The starting design was a 70-residue minibinder that lay along an exposed strand of RBAM_038050, a GNAT-family acetyltransferase from Bacillaceae. All structures and binding changes here came from a prediction model, with nothing measured at the bench.

Target: MYIRRLTASDTQPYSNIRLEALKDHPDAFAVSHNEEKEWLPEKFKARIEADNAIMLGAFEKDRLIGIIKISKQPLYKLRHIAIIGSMYVSPEYRGSGAGKALMTKAISQAKKMKDTEQLHLSVTSTNEPGKKLCAQ

Starting binder: SSKRVEFILVLDFSDEVFEFIIDVLFDPDSPMLQSAEKILKKFEKLLKKNPKNPQLKEAKKNFKKMMENQ

A model of the two together, with the target as the first chain:
Amino acid sequence: MYIRRLTASDTQPYSNIRLEALKDHPDAFAVSHNEEKEWLPEKFKARIEADNAIMLGAFEKDRLIGIIKISKQPLYKLRHIAIIGSMYVSPEYRGSGAGKALMTKAISQAKKMKDTEQLHLSVTSTNEPGKKLCAQ
Amino acid sequence: SSKRVEFILVLDFSDEVFEFIIDVLFDPDSPMLQSAEKILKKFEKLLKKNPKNPQLKEAKKNFKKMMENQ
């Protein structure tokens, strides 16, 4: 297993695993499977190539098995913050350490980003009633 | 129904503290980060074993505060 940044050549496997994630965990993401399933490949490519973000992939035998995104806020007052989003590992690779490897690499990348002091990520709570959903 | 709770990582934490936090964040059987309730339980166990670690105390305190802001 290895971790690398995705490029445009990864657009199709990225779109496949992204749509899988939205279907499997609809509460973890702000955008729905129904919305993104209609996207043309160019919209997924644009997300991979966004200037304010790094999309990382975990690969097993050249198969994309997991993803994580690190993004920066455009506002100067928020320059100390990078956001973790889009975290997902395919069910076949649970217990493989891919999630930890993706997060470890994301932390390493964030430490290299200018002015960045904090990583923000959101996790699910089962407390009632839930009112705020924070996704990608 | 569920909600989202923000977890904040301070990048100035030591590598040892990052390793502990990553272990707290993940369930090996899940494709996603653990729930806030499971994370808090694992933090409590971790701090019992490391009661004087100031960076772990800071991380847990901030996370518990984020959970209470509903």

The binder's first strand paired backbone to backbone with target L119 through S125. Its first helix leaned on the target helix carrying K100, I107 and K111, and the following loop and second helix reached target Y88 and T124 through T126. Each variant was compared with the parent, the best design up to that point. Edits always refer to the binder.

The first variant was K3M/F63I. K3 lay against target S125, and F63 against target V123. The pair was predicted to be tolerated, and the parent stayed. M3 retained the backbone hydrogen bond to S125 while I63 lost steady contact, suggesting that neither original side chain was essential.

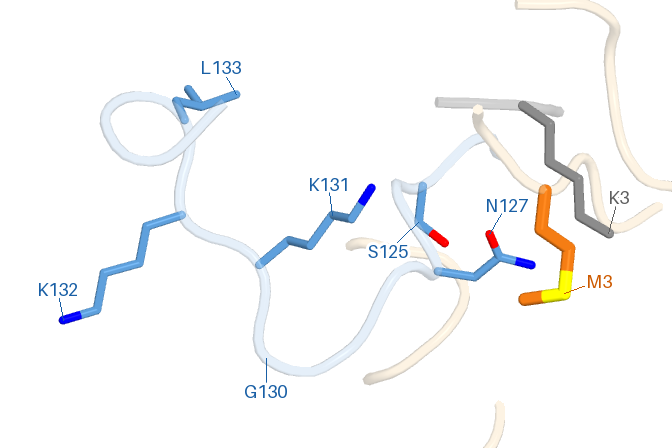
K3M near target S125 and N127, with the old side chain gray, the new one orange and target residues blue. The close-ups each come from a single predicted structure, whose polar contacts are dashed; the discussion ignores those that don't recur across predictions.

Q34W/E37H replaced a glutamine that grazed target V123 and a glutamate hydrogen-bonded to target S125 and T126. This was expected to hurt badly. W34 made a backbone bond to target L133, but H37 had no steady partner and binder R4 lost contacts with target S122 and V123. Either the missing glutamate or the bulky tryptophan could have been responsible.

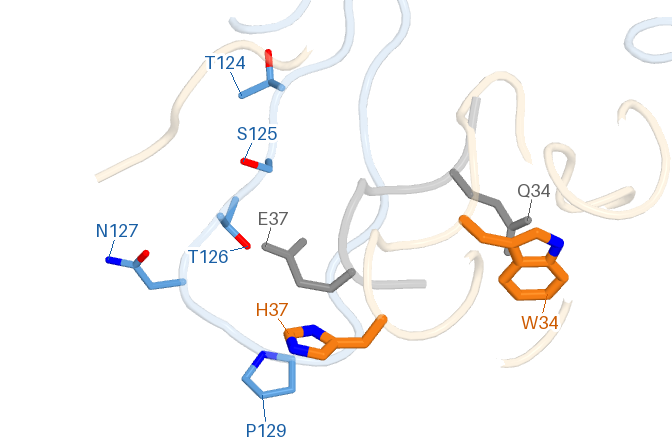
E37H and Q34W with target T124, S125 and T126.

In I8D/F18E, the isoleucine had rested on target Q118 and H120, and the phenylalanine on target I107 and K111. The variant was far less likely to bind, by the model, which could not place it reliably. Putting charges into nonpolar contacts was probably too costly.

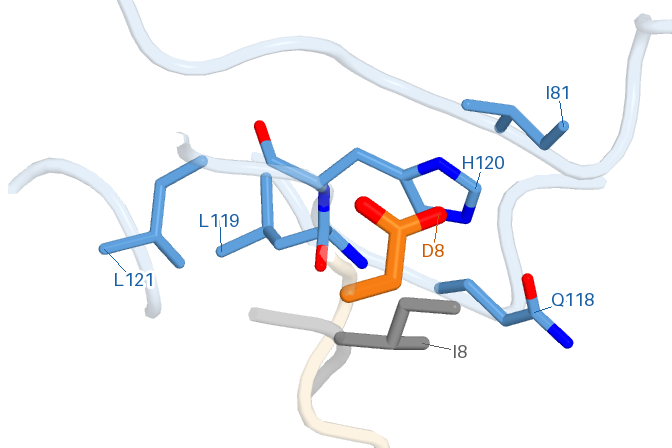
I8D, overlaid on the parent's pose, beside target Q118 and H120.

Next came E6T/P31M/I39V. E6 hydrogen-bonded to target H120, P31 nestled among target H25, Y88, V89 and R94, and I39 touched target V123. The combination was computed to be unfavorable. T6 still touched H120, but M31 sat by target G95, G97 and K100, and V39 lost its contact. Displacing the loop from the proline's site was a plausible cause.

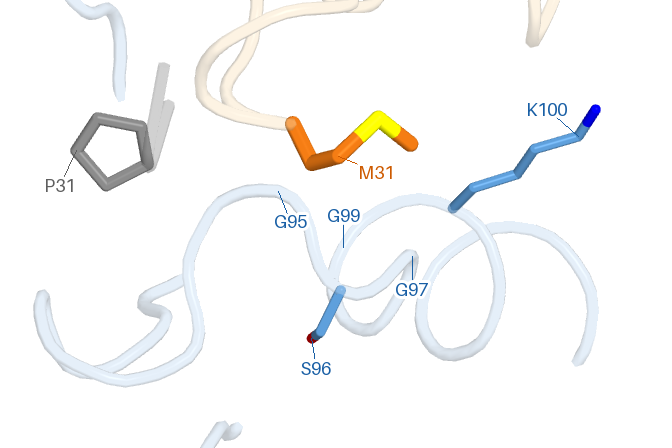
P31M near target G95, G97 and K100, with the old binder overlaid on the new pose.

I8V/D29E shortened the side chain on target Q118 and H120 and lengthened one that brushed target R94. The model saw no real change. Both kept their partners, so a smaller branched hydrophobe apparently sufficed at position 8.

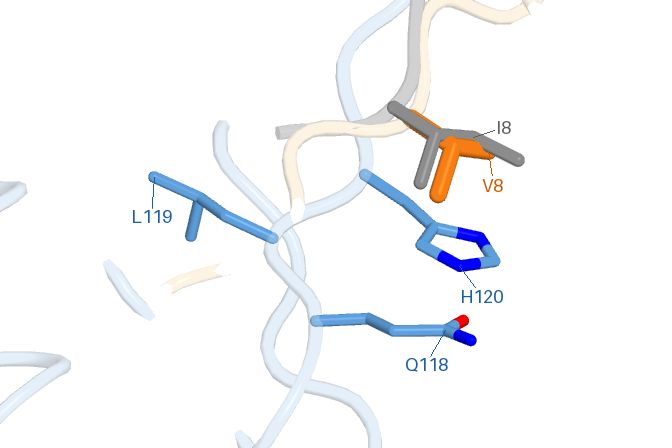
I8V beside target Q118 and H120.

F26E/I39V changed the ring lying among target M87, G99, K100 and M103, plus the isoleucine on target V123. It was predicted to be severely damaging, and no dependable complex emerged. A carboxylate between methionines seemed the likelier problem, although I39V was never tested alone.

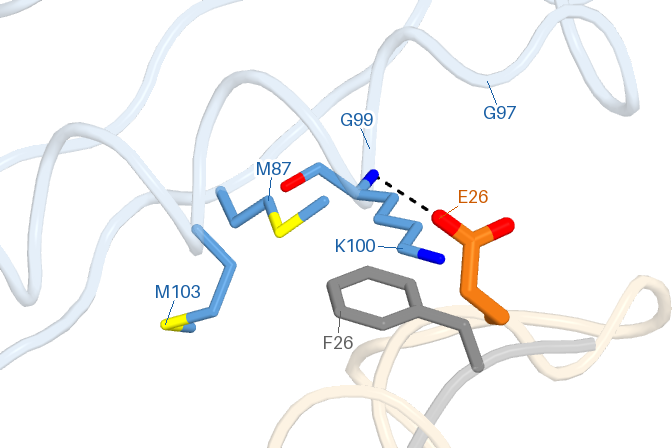
F26E among target M87, G99, K100 and M103.

L11F/A36N altered a leucine enclosed by target A110, K111 and T116 through L119, and an alanine whose backbone bonded to target T124. These edits were expected to hurt greatly. The model found no convincing placement, perhaps because the ring overfilled the leucine's pocket or asparagine fitted poorly by the strand.

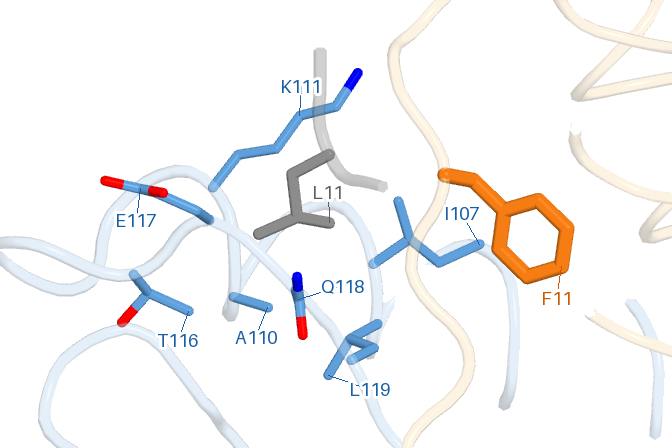
L11F, overlaid on the parent's pose, among target A110, K111, T116 and L119.

F18Y/P28T added a hydroxyl to the ring on target I107 and K111 and replaced a proline backbone-bonded to target G95. Binding became much less likely, by the model, and the pose was uncertain. The hydroxyl may have been unwelcome there, or the loop may have needed proline's rigidity.

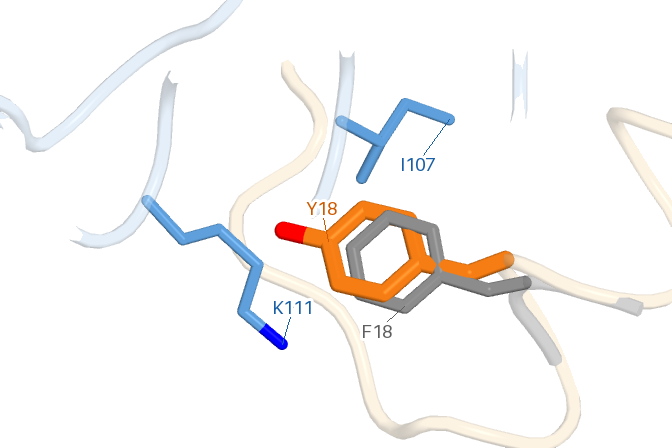
F18Y beside target I107 and K111.

F7G/A36K/E37Q changed the phenylalanine on target L121 and both helix residues bonded to target T124 through T126. The set was computed to be strongly unfavorable and gave no trustworthy pose. Glycine removes a hydrophobic contact and tends to weaken strands, which could explain this, though the other edits may have contributed.

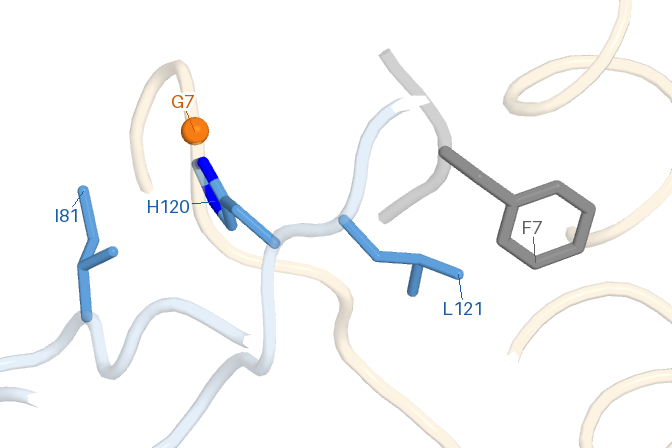
F7G, overlaid on the parent's pose, near target H120 and L121.

In V5L/L25V/D29E, V5 had paired with target V123, L25 had touched target L121, and D29 had skimmed target R94. The prediction was that this would hurt. Those contacts survived, but binder R4 and F63 both came off V123. Since D29E had been tolerated earlier, the resized hydrophobes had probably disturbed the fit.

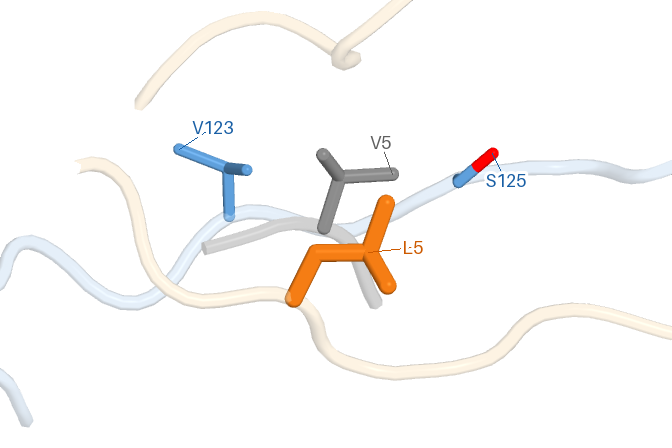
V5L near target V123 and S125.

K3S/R4Q/D29K involved the lysine on target S125, an arginine hydrogen-bonded to target S122 and T124, and the aspartate near target R94. It was predicted to be damaging. S3 held the backbone pairing and K29 remained peripheral, while Q4 bonded to T124 but no longer to S122. The arginine's longer reach may have mattered.

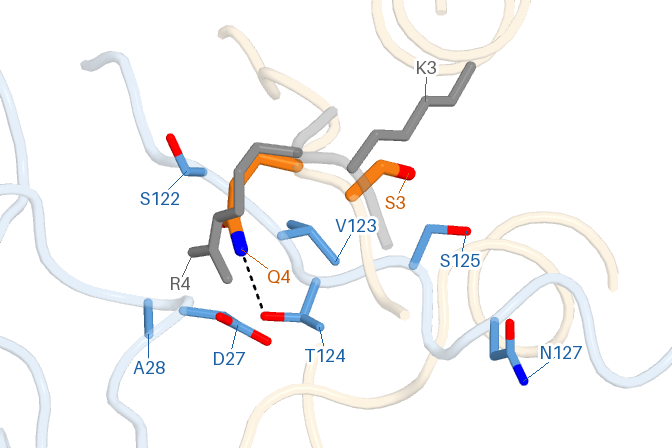
R4Q and K3S along target S122 through S125.

R4L/L33A/E37Y replaced that same arginine, a leucine on target V123, and the glutamate bonded to target S125 and T126. The variant was much less likely to bind, by the model, and had no well-defined pose. Losing polar and nonpolar contacts together presumably left this end poorly anchored.

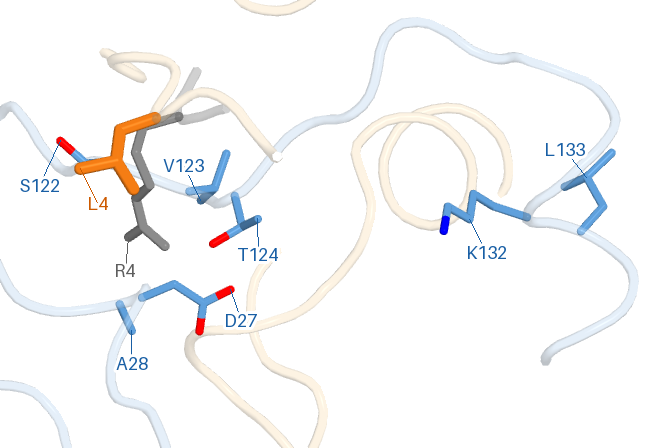
R4L near target S122, V123 and T124.

D15S/S35H changed an aspartate salt-bridged to target K111 and a serine just reaching target T124. A large penalty was computed, with the binder's position left unresolved. Serine could not supply the charge pairing, but histidine's effect could not be separated from that loss.

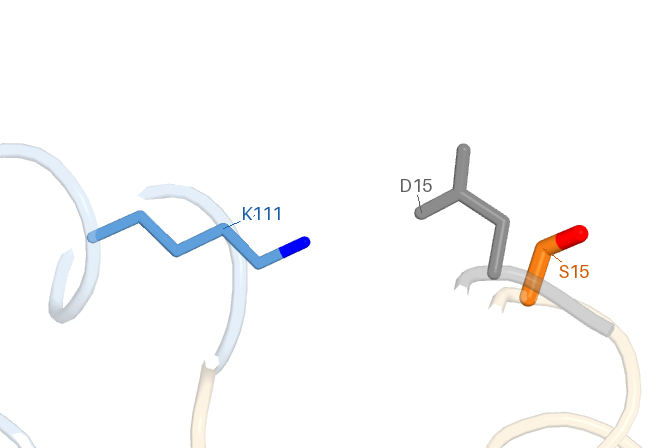
D15S beside target K111.

E6K/L11R put positive charges in place of the glutamate on target H120 and the leucine enclosed by target A110, K111 and L119. This was predicted to be highly damaging. The pose shifted, and although K6 still touched H120 and R11 bonded to the K111 backbone, contact with A110 and L119 disappeared. That pocket seemed ill suited to arginine.

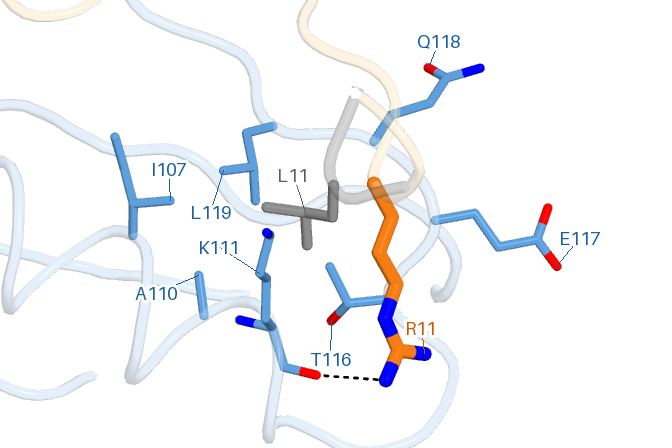
L11R near target A110, K111, E117 and L119.

E6T/S35E edited the glutamate bonded to target H120 and the serine at the edge of target T124. The pair was predicted to be advantageous and became the parent. T6 rested on H120 without the hydrogen bond, and E35 gained one to target T126. That new bond, threonine's preference for strands, or both may have helped. It also made E6T an unlikely culprit in its earlier combination.

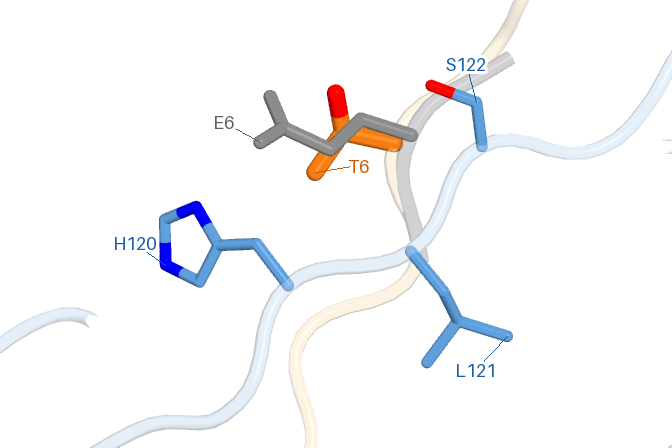
E6T beside target H120, L121 and S122.

On this parent came K3S/L9I/F18L. K3 paired with target S125, L9 touched target I107 and L119, and F18 lay on target I107 and K111. The set was expected to help and was carried forward. S3 preserved the pairing, I9 contacted I107 and target L121, and L18 only grazed its old partners. Strand-favoring isoleucine may have seated better, though no edit was isolated. Position 18 evidently did not need a ring in this setting.

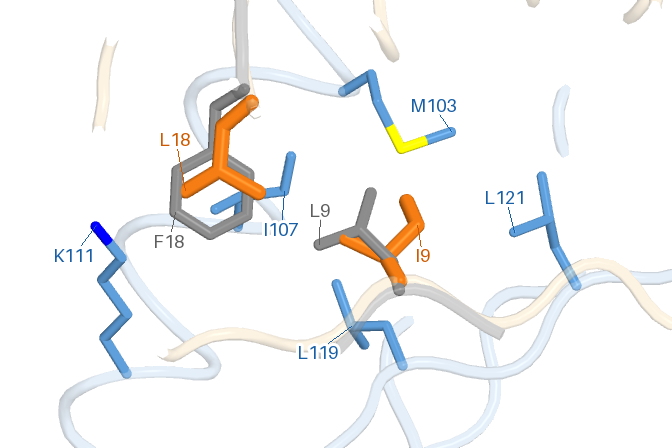
L9I and F18L near target I107, K111, L119 and L121.

S2G/A36V changed a serine that brushed target S125 and the alanine backbone-bonded to target T124. The edits were computed to be neutral and were not kept. G2 stayed marginal, while V36 held the bond and added contact with target V123. Binder I22 lost contact with target M103, perhaps offsetting that gain.

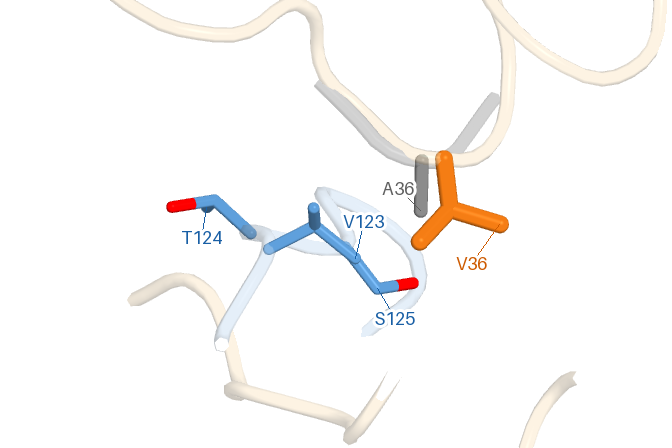
A36V beside target V123, T124 and S125.

The best design was therefore K3S/E6T/L9I/F18L/S35E, with a confidently modelled interface and a better predicted chance of binding than the start.

Final binder: SSSRVTFIIVLDFSDEVLEFIIDVLFDPDSPMLQEAEKILKKFEKLLKKNPKNPQLKEAKKNFKKMMENQ

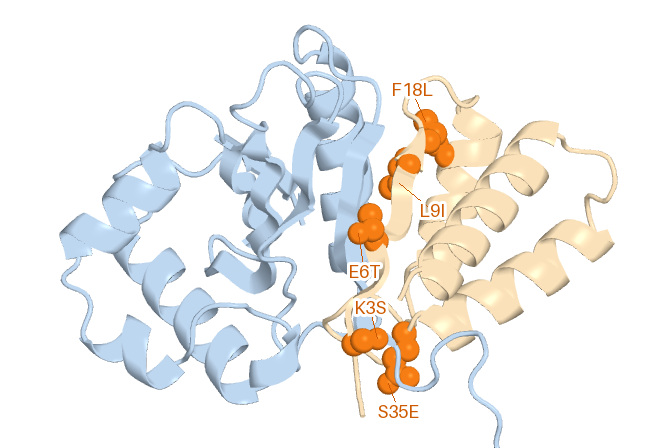
The final complex, with the target pale blue, the binder pale orange and the changed side chains as orange spheres.

Overall, the predictions favored a binder strand paired with target L119 through S125, carrying F7 and beta-branched residues at 5, 6, 8 and 9. Against the target helix and its neighboring pockets, they favored leucine at binder position 11, phenylalanine at 26, I22 between them, and a nonpolar residue at 18. Binder D15 and D23 supplied the negative charges for target K111 and K100.

Around target S122 through T126, the favored binder side chains were long and polar: R4, E37 and possibly E35. Prolines at binder positions 28 and 31 looked worth keeping, whereas 2, 3 and 63 had some freedom and 36 accepted valine. The model disfavored variants with charges at 8, 11, 18 or 26, glycine in the strand, extra bulk at 11, or replacements of R4, D15 or E37. Because the edits came in groups, each single-position preference remains an inference.